A Minibinder Against a Bacterial ABC Transporter ATPase

An arginine, set in a loop between an aspartate and a methionine, marked the binding site on the target, a bacterial ABC transporter ATPase. Around it lay hydrophobic side chains and several acidic ones. An 80-residue minibinder met this surface through its third and fourth helices and the loop joining them. All structures and binding effects described here were computed, not measured.

Target sequence: MNYKELPDHSRVWIYQSSRELSDKELTHIQQLGQHFIDNWATHGKALKASLDVFHKRFIVLFADEMAVKASGCSIDSSVHFFKELEGVFDIQLFDRMQIAFKDPSTGEITTKAMHQLVEEVEKGELPNDLKIFNNLVDTKEEFENKWEVPLMESWLAQSLQNTKS

Starting binder sequence: QLPVDFDEILKALKKYSGDAGRELYEMIEQFAKNNDMDPETLESLRRSIRRFSDAYVDKEFRRVLYELYLALYRLARANQ

Here is the predicted structure of the unmutated complex.
Amino acid sequence: MNYKELPDHSRVWIYQSSRELSDKELTHIQQLGQHFIDNWATHGKALKASLDVFHKRFIVLFADEMAVKASGCSIDSSVHFFKELEGVFDIQLFDRMQIAFKDPSTGEITTKAMHQLVEEVEKGELPNDLKIFNNLVDTKEEFENKWEVPLMESWLAQSLQNTKS
Amino acid sequence: QLPVDFDEILKALKKYSGDAGRELYEMIEQFAKNNDMDPETLESLRRSIRRFSDAYVDKEFRRVLYELYLALYRLARANQ
Repeated sequence: MNYKELPDHSRVWIYQSSRELSDKELTHIQQLGQHFIDNWATHGKALKASLDVFHKRFIVLFADEMAVKASGCSIDSSVHFFKELEGVFDIQLFDRMQIAFKDPSTGEITTKAMHQLVEEVEKGELPNDLKIFNNLVDTKEEFENKWEVPLMESWLAQSLQNTKS
Repeated sequence: QLPVDFDEILKALKKYSGDAGRELYEMIEQFAKNNDMDPETLESLRRSIRRFSDAYVDKEFRRVLYELYLALYRLARANQ
């Protein structure tokens, strides 16, 4: 199932790779991902789900939770799957404090620790209109419309302006 | 200096789900109860938030954790 066939309310989990993935790795991840999706279930009921890779860096899991809600055990199996991917490809997928953004000079996707990014923007070393990947998004609708956004349109904007009146 | 209102943060985080969210909530609650703002304790909490697998919690829980992470970082720097 292609993720575009899932409804807008579908839950999204974004796993950001510590490095760019090669075309061969993308193919391998798609194969492993399809096997995981085919066997992913809650209390014996198959989840209506998709796993897709974006920008050669983000492995994204979608599930229509109105159809079948993921249980704690189902989420455990998904976390286990992504931990296995870390070992297979020698990558980190669980560092939530690494913010991906488009380098203003090259257009290429790179990462910085969240606090370092904020400091550099506050010091004028990076622009306020920096295009970031807001991995906080929870639904397919948000993923499609609010995932890749200027920094000032993300939750980080409030962190840059916490000294206002 | 950044204000850190642990009562407000804990109230926002009470909407956790699953065991993993509860464990992190209880660690933050213990930290807040001890009222110990020394730099090593602040760094330990930031590291625990960073290592937390947030697949088990909703968007609001995650947002509050990320805001807490930044606030703790800034508080630790103010003490340097």

Each step mutated the baseline, the best binder obtained up to that point.

Step 1. Relative to the baseline, Ile49 to Trp in helix 3, with Lys59 to His and Glu67 to Tyr in helix 4, was predicted to strongly disfavor complex formation. Ile49 had grazed target Met97, Glu67 had touched target Trp155, and Lys59 had engaged target Asp138 and Glu142. Histidine, mostly uncharged, would suit those acids poorly, but the variant could not be placed reliably and no single cause could be assigned. The baseline stood.

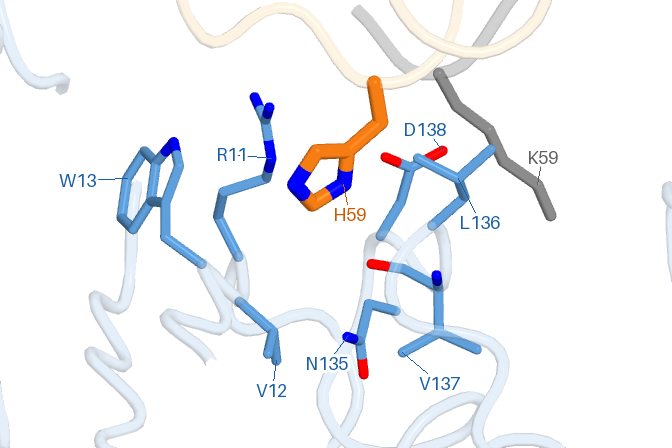
Lys59 to His, with the old side chain in gray, the new in orange, and target residues including Leu136 and Asp138 in blue. Each close-up shows one of several predicted models, with close polar atoms joined by dashes; the discussion ignores those that don't recur across predictions.

Step 2. The predicted effect of Tyr69 to Asn, in helix 4, was detrimental to affinity. Asparagine kept the contact with target Met97 and added Met114, but a small polar amide probably covered methionine less well than a ring. Backbone hydrogen bonds to target Trp13 and Asp138 also disappeared elsewhere. Tyrosine stayed.

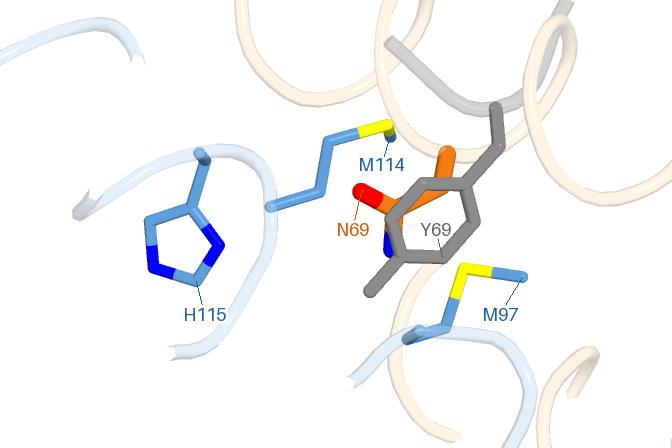
Tyr69 to Asn beside target Met97, Met114 and His115.

Step 3. The variant combining Arg50 to Asp in helix 3 with Tyr66 to Leu and Leu70 to Phe in helix 4 was predicted to bind worse. A salt bridge to target Asp95 became a meeting of like charges. Leu66 no longer reached target Met114, Phe70 exchanged target Trp155 for Ser159, and binder Tyr73 lost its hydrogen bond to target Glu119. Any of these could have contributed, and the set was discarded.

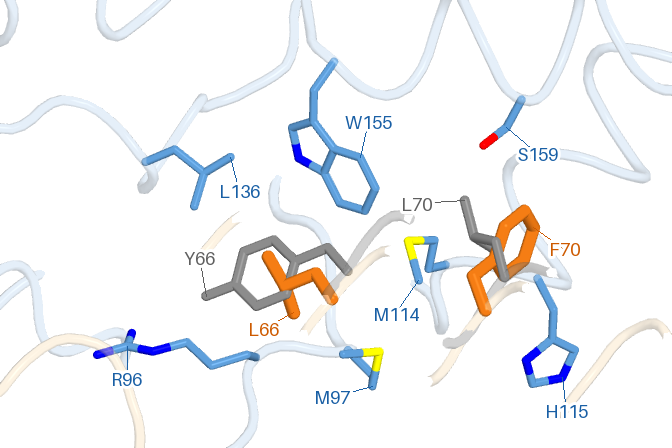
Tyr66 to Leu and Leu70 to Phe among target Met97, Met114, His115 and Trp155.

Step 4. Ser53 to Pro, in the connecting loop, seemed to favor complex formation in the model. Serine had only brushed target Val79 and Phe94, whereas the nonpolar proline ring rested against both and may also have stiffened the loop. Binder Arg50 gained a main-chain hydrogen bond to target Arg96 and binder Arg51 a salt bridge to target Glu86, although bonds to target Trp13 and Asp138 lapsed. This variant became the baseline.

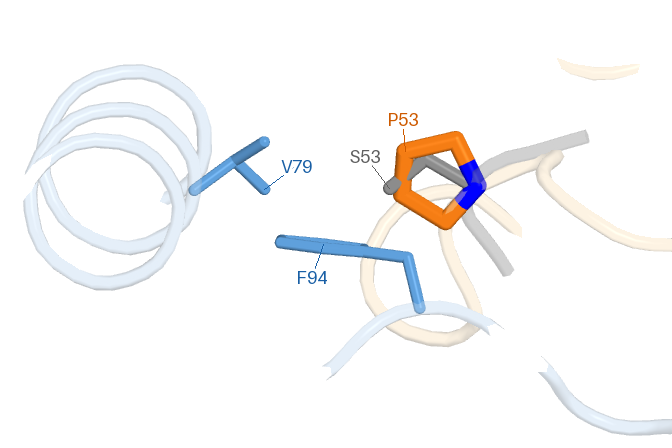
Ser53 to Pro beside target Val79 and Phe94.

Step 5. For Arg62 to Ile, in helix 4, the expected effect on affinity was unfavorable. Arginine, though close to the like charge of target Arg11, had formed a salt bridge with target Asp138 and a hydrogen bond to the backbone of Leu136. Isoleucine kept only nonpolar contact with Leu136, and the missing polar bonds plausibly contributed to the decline. It was not adopted here.

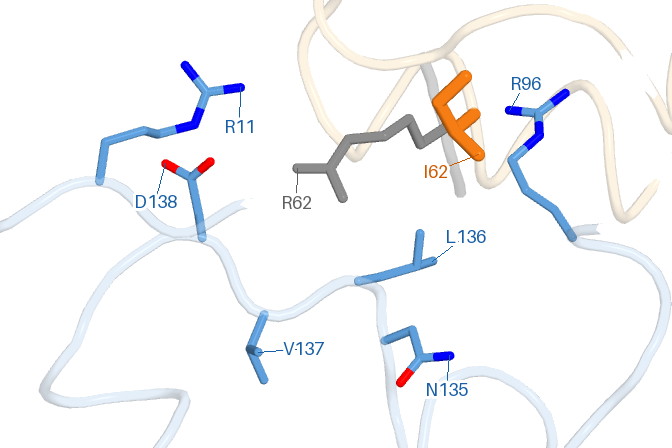
Arg62 to Ile near target Arg11, Leu136 and Asp138.

Step 6. With Tyr56 to Asp in the loop and Lys59 to Tyr and Tyr66 to Ala in helix 4, the binder was predicted to bind far worse. Tyr56 had covered target Ile75, Asp76 and Val79 and hydrogen-bonded to Asp76; aspartate touched only Ile75. Tyr59 gave up the salt bridge to target Glu142, and Ala66 lost target Arg96 and Leu136. The blame could not be apportioned, and none was kept.

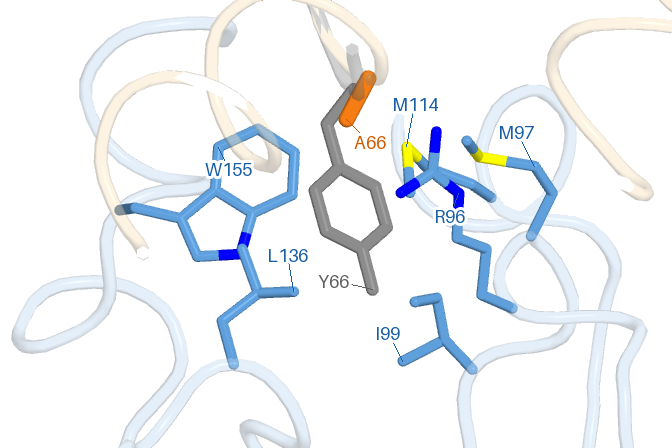
Tyr66 to Ala among target Arg96, Met97, Met114, Leu136 and Trp155.

Step 7. Compared with the baseline, Arg62 to Leu was computed to disfavor complex formation. Like isoleucine, leucine lay against target Leu136 but could bond neither to its backbone nor to Asp138. Binder Pro53 also left target Val79 and Phe94. A hydrophobic residue alone apparently could not replace this arginine, which remained.

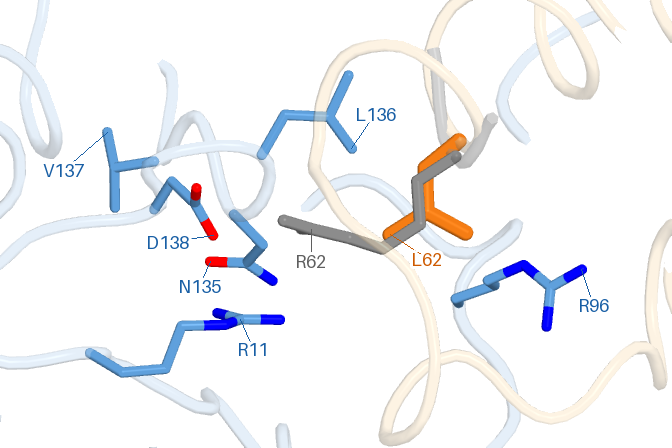
Arg62 to Leu near target Arg11, Leu136 and Asp138.

Step 8. No appreciable effect on affinity was expected from Arg50 to Glu. This helix 3 position lost its salt bridge to target Asp95 and its contact with Met97, yet still had a backbone hydrogen bond to Arg96. Binder Pro53 lost its hydrophobic contacts, while the loop regained hydrogen bonds to target Trp13 and Arg11, perhaps in compensation. The baseline was unchanged.

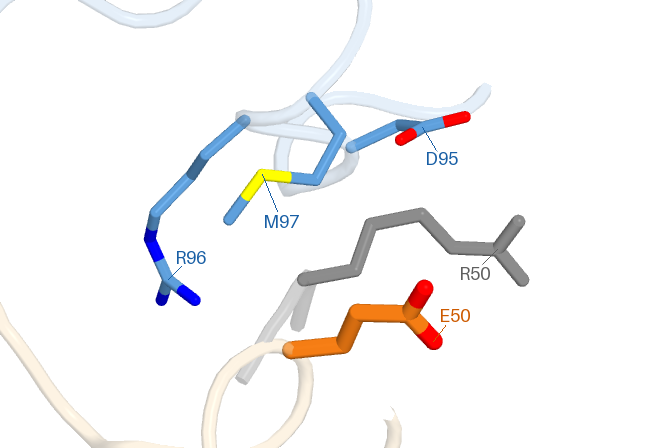
Arg50 to Glu beside target Asp95, Arg96 and Met97.

Step 9. The Tyr66 to Asp variant was predicted to bind about equally well. From helix 4, tyrosine had spanned target Arg96, Met97, Met114, Leu136 and Trp155 and hydrogen-bonded to the Arg96 backbone. Aspartate still touched Met114 and Trp155 and formed a salt bridge with Arg96, which may have offset the lost aromatic surface. Tyrosine was retained.

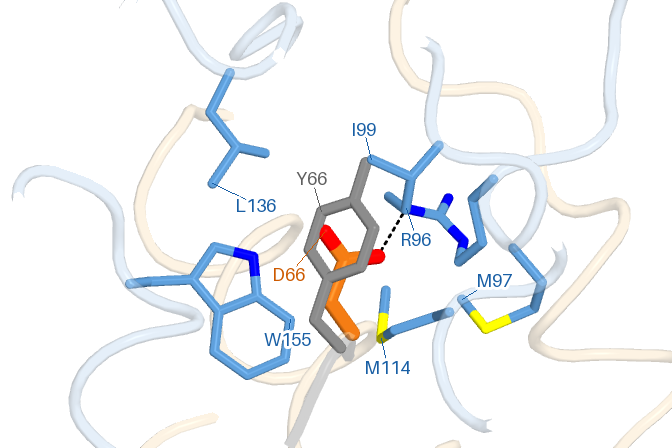
Tyr66 to Asp among target Arg96, Met114 and Trp155.

Step 10. Pro53 to Gly appeared, in the prediction, to disfavor complex formation. Lacking a side chain, glycine left target Val79 and Phe94 and only skimmed Arg96. The bonds that binder Arg50 and Arg51 had gained with proline vanished, consistent with a looser loop, although backbone hydrogen bonds formed elsewhere. Proline stayed.

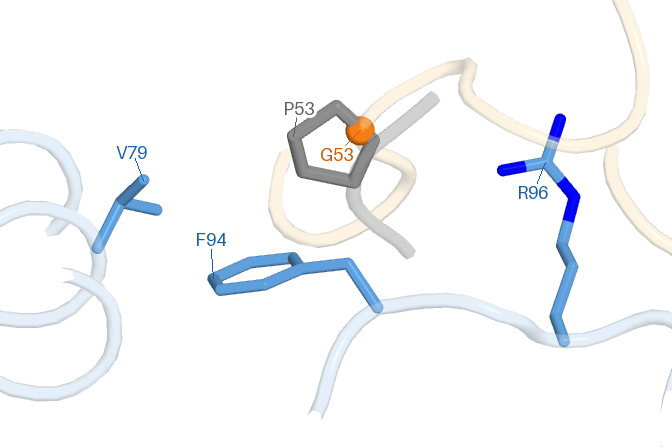
Pro53 to Gly near target Val79, Phe94 and Arg96.

Step 11. The joint effect of Gln1 to Ser at the amino terminus and Arg62 to Ile and Tyr69 to His in helix 4 was predicted to be beneficial. Position 1 made no lasting target contact in either form. Ile62 kept only target Leu136, His69 met target Met97 as tyrosine had, and binder Arg50 gained another backbone hydrogen bond to target Arg96. Since Ile62 alone had been unfavorable, its companions evidently mattered, though the contacts did not show how. All three entered the baseline.

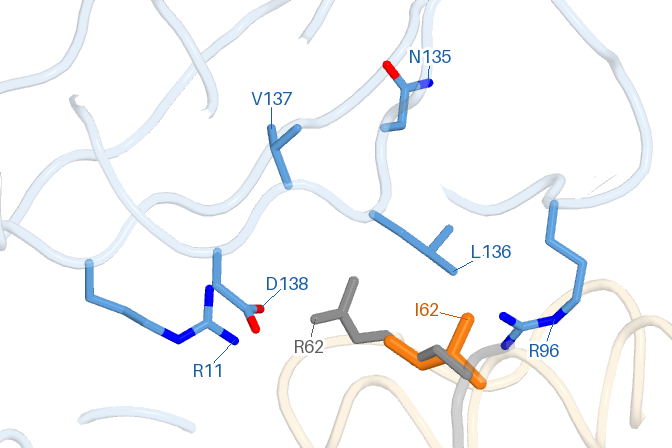
Arg62 to Ile near target Arg96, Leu136 and Asp138.

Step 12. The variant carrying Asp54 to Glu in the loop and Arg63 to Gln and Tyr66 to Gln in helix 4 was expected to bind less well. Glu54 traded a salt bridge with target Arg96 for a hydrogen bond to the backbone of target Ile14. Gln63 moved from target Leu136 to Trp155, while Gln66 lost target Met114 and the hydrogen bond to Arg96. A weaker hold on Arg96 was one possible explanation. The mutations were dropped.

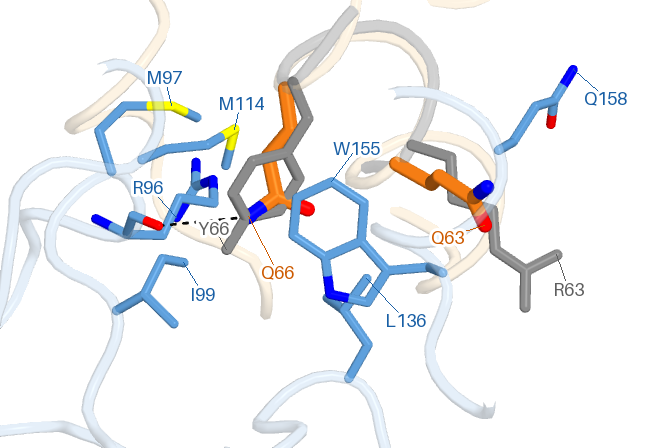
Tyr66 to Gln and Arg63 to Gln near target Arg96, Leu136 and Trp155.

Step 13. Against the baseline, Tyr73 to Trp in helix 4 was predicted to disfavor complex formation. Both rings lay against target His115, so the larger one found no new partner. The contacts did not explain the decline, and tyrosine remained.

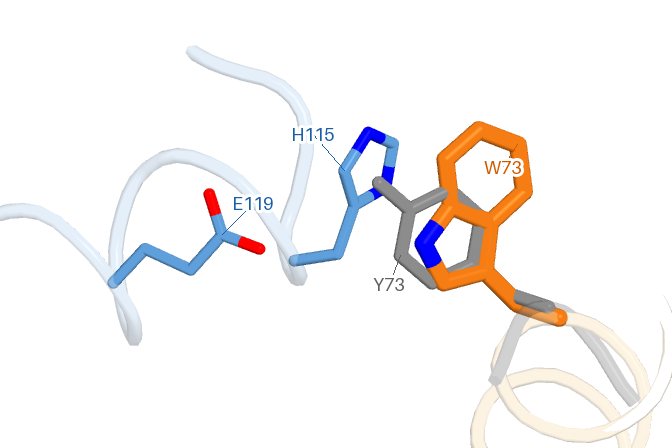
Tyr73 to Trp beside target His115 and Glu119.

Step 14. The computed effect of Phe52 to Val, in the loop, was strongly detrimental to affinity. Either residue hydrogen-bonded to target Arg96 through its backbone. However, binder Arg50 lost its backbone bonds to Arg96 and binder Lys59 slipped from target Asp138, despite new contacts farther along helix 4. The phenyl ring may have supported the loop's shape, and it was kept.

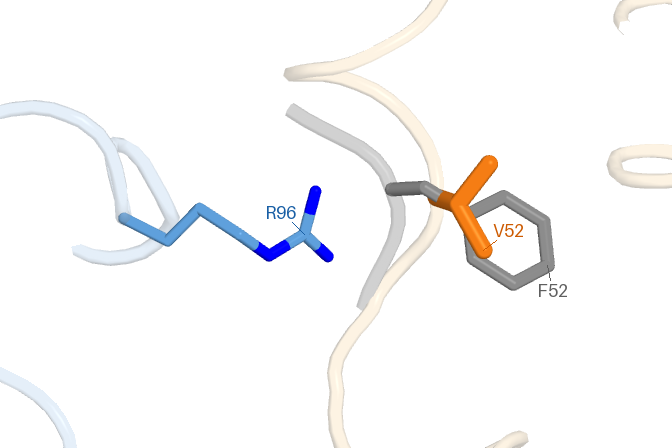
Phe52 to Val beside target Arg96.

Step 15. The Pro53 to Ala variant was predicted to bind far worse. The binder shifted on the target, and Ala53 left target Val79 and Phe94 to form a backbone hydrogen bond with Arg96. Binder Ile49 and Arg50 lost backbone bonds to that arginine. As with serine and glycine, the loop probably missed the constraint and nonpolar surface of proline, which was retained.

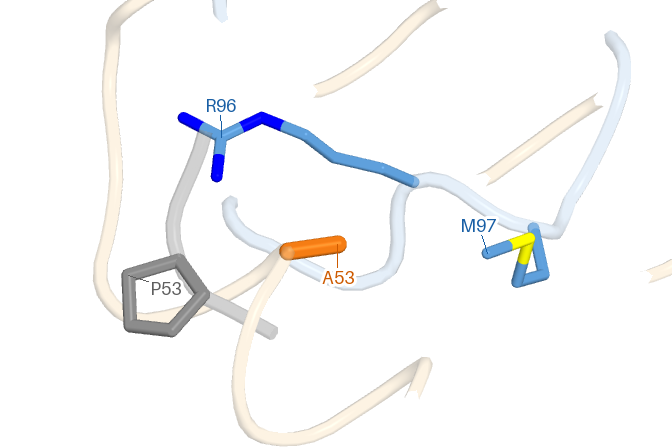
Pro53 to Ala near target Arg96 and Met97, with the old binder laid onto the new pose.

The best design was therefore that of step 11, carrying Ser1, Pro53, Ile62 and His69. It was predicted to bind far better than the starting binder, through a confidently modelled interface.

Final binder sequence: SLPVDFDEILKALKKYSGDAGRELYEMIEQFAKNNDMDPETLESLRRSIRRFPDAYVDKEFIRVLYELHLALYRLARANQ

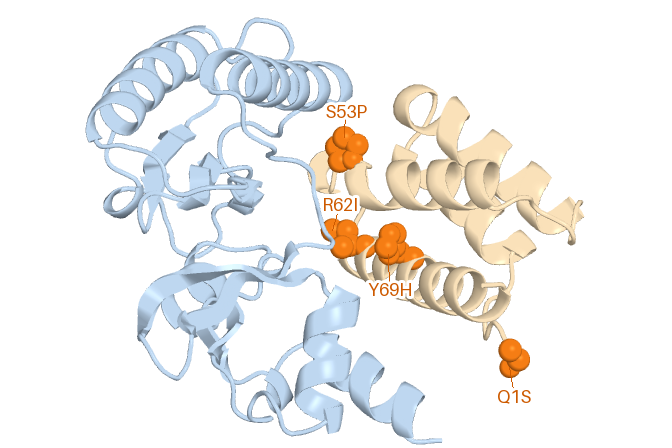
The whole final complex, with the target in pale blue, the binder in pale orange and the side chains that differ from the start as orange spheres.

Overall, the predictions favored a binder that surrounded target Arg96, with backbone hydrogen bonds from binder residues 49, 50 and 52, a salt bridge from Asp54, and Leu65 and Tyr66 alongside. The clearest side-chain preferences lay in the binder's loop: phenylalanine at 52 and proline at 53, the latter against target Val79 and Phe94. Binder Tyr56 covered target Ile75 and Val79, and binder Arg51, Lys59 and Arg77 paired with target acids, although none of these was tested alone.

On helix 4, the models preferred a ring at 69 beside target Met97 and tyrosine over tryptophan at 73 beside target His115. Binder position 66 accepted tyrosine or aspartate, and position 50 in helix 3 tolerated glutamate. The predictions argued against valine at 52, serine, glycine or alanine at 53, asparagine at 69, and an aliphatic residue at 62 introduced on its own.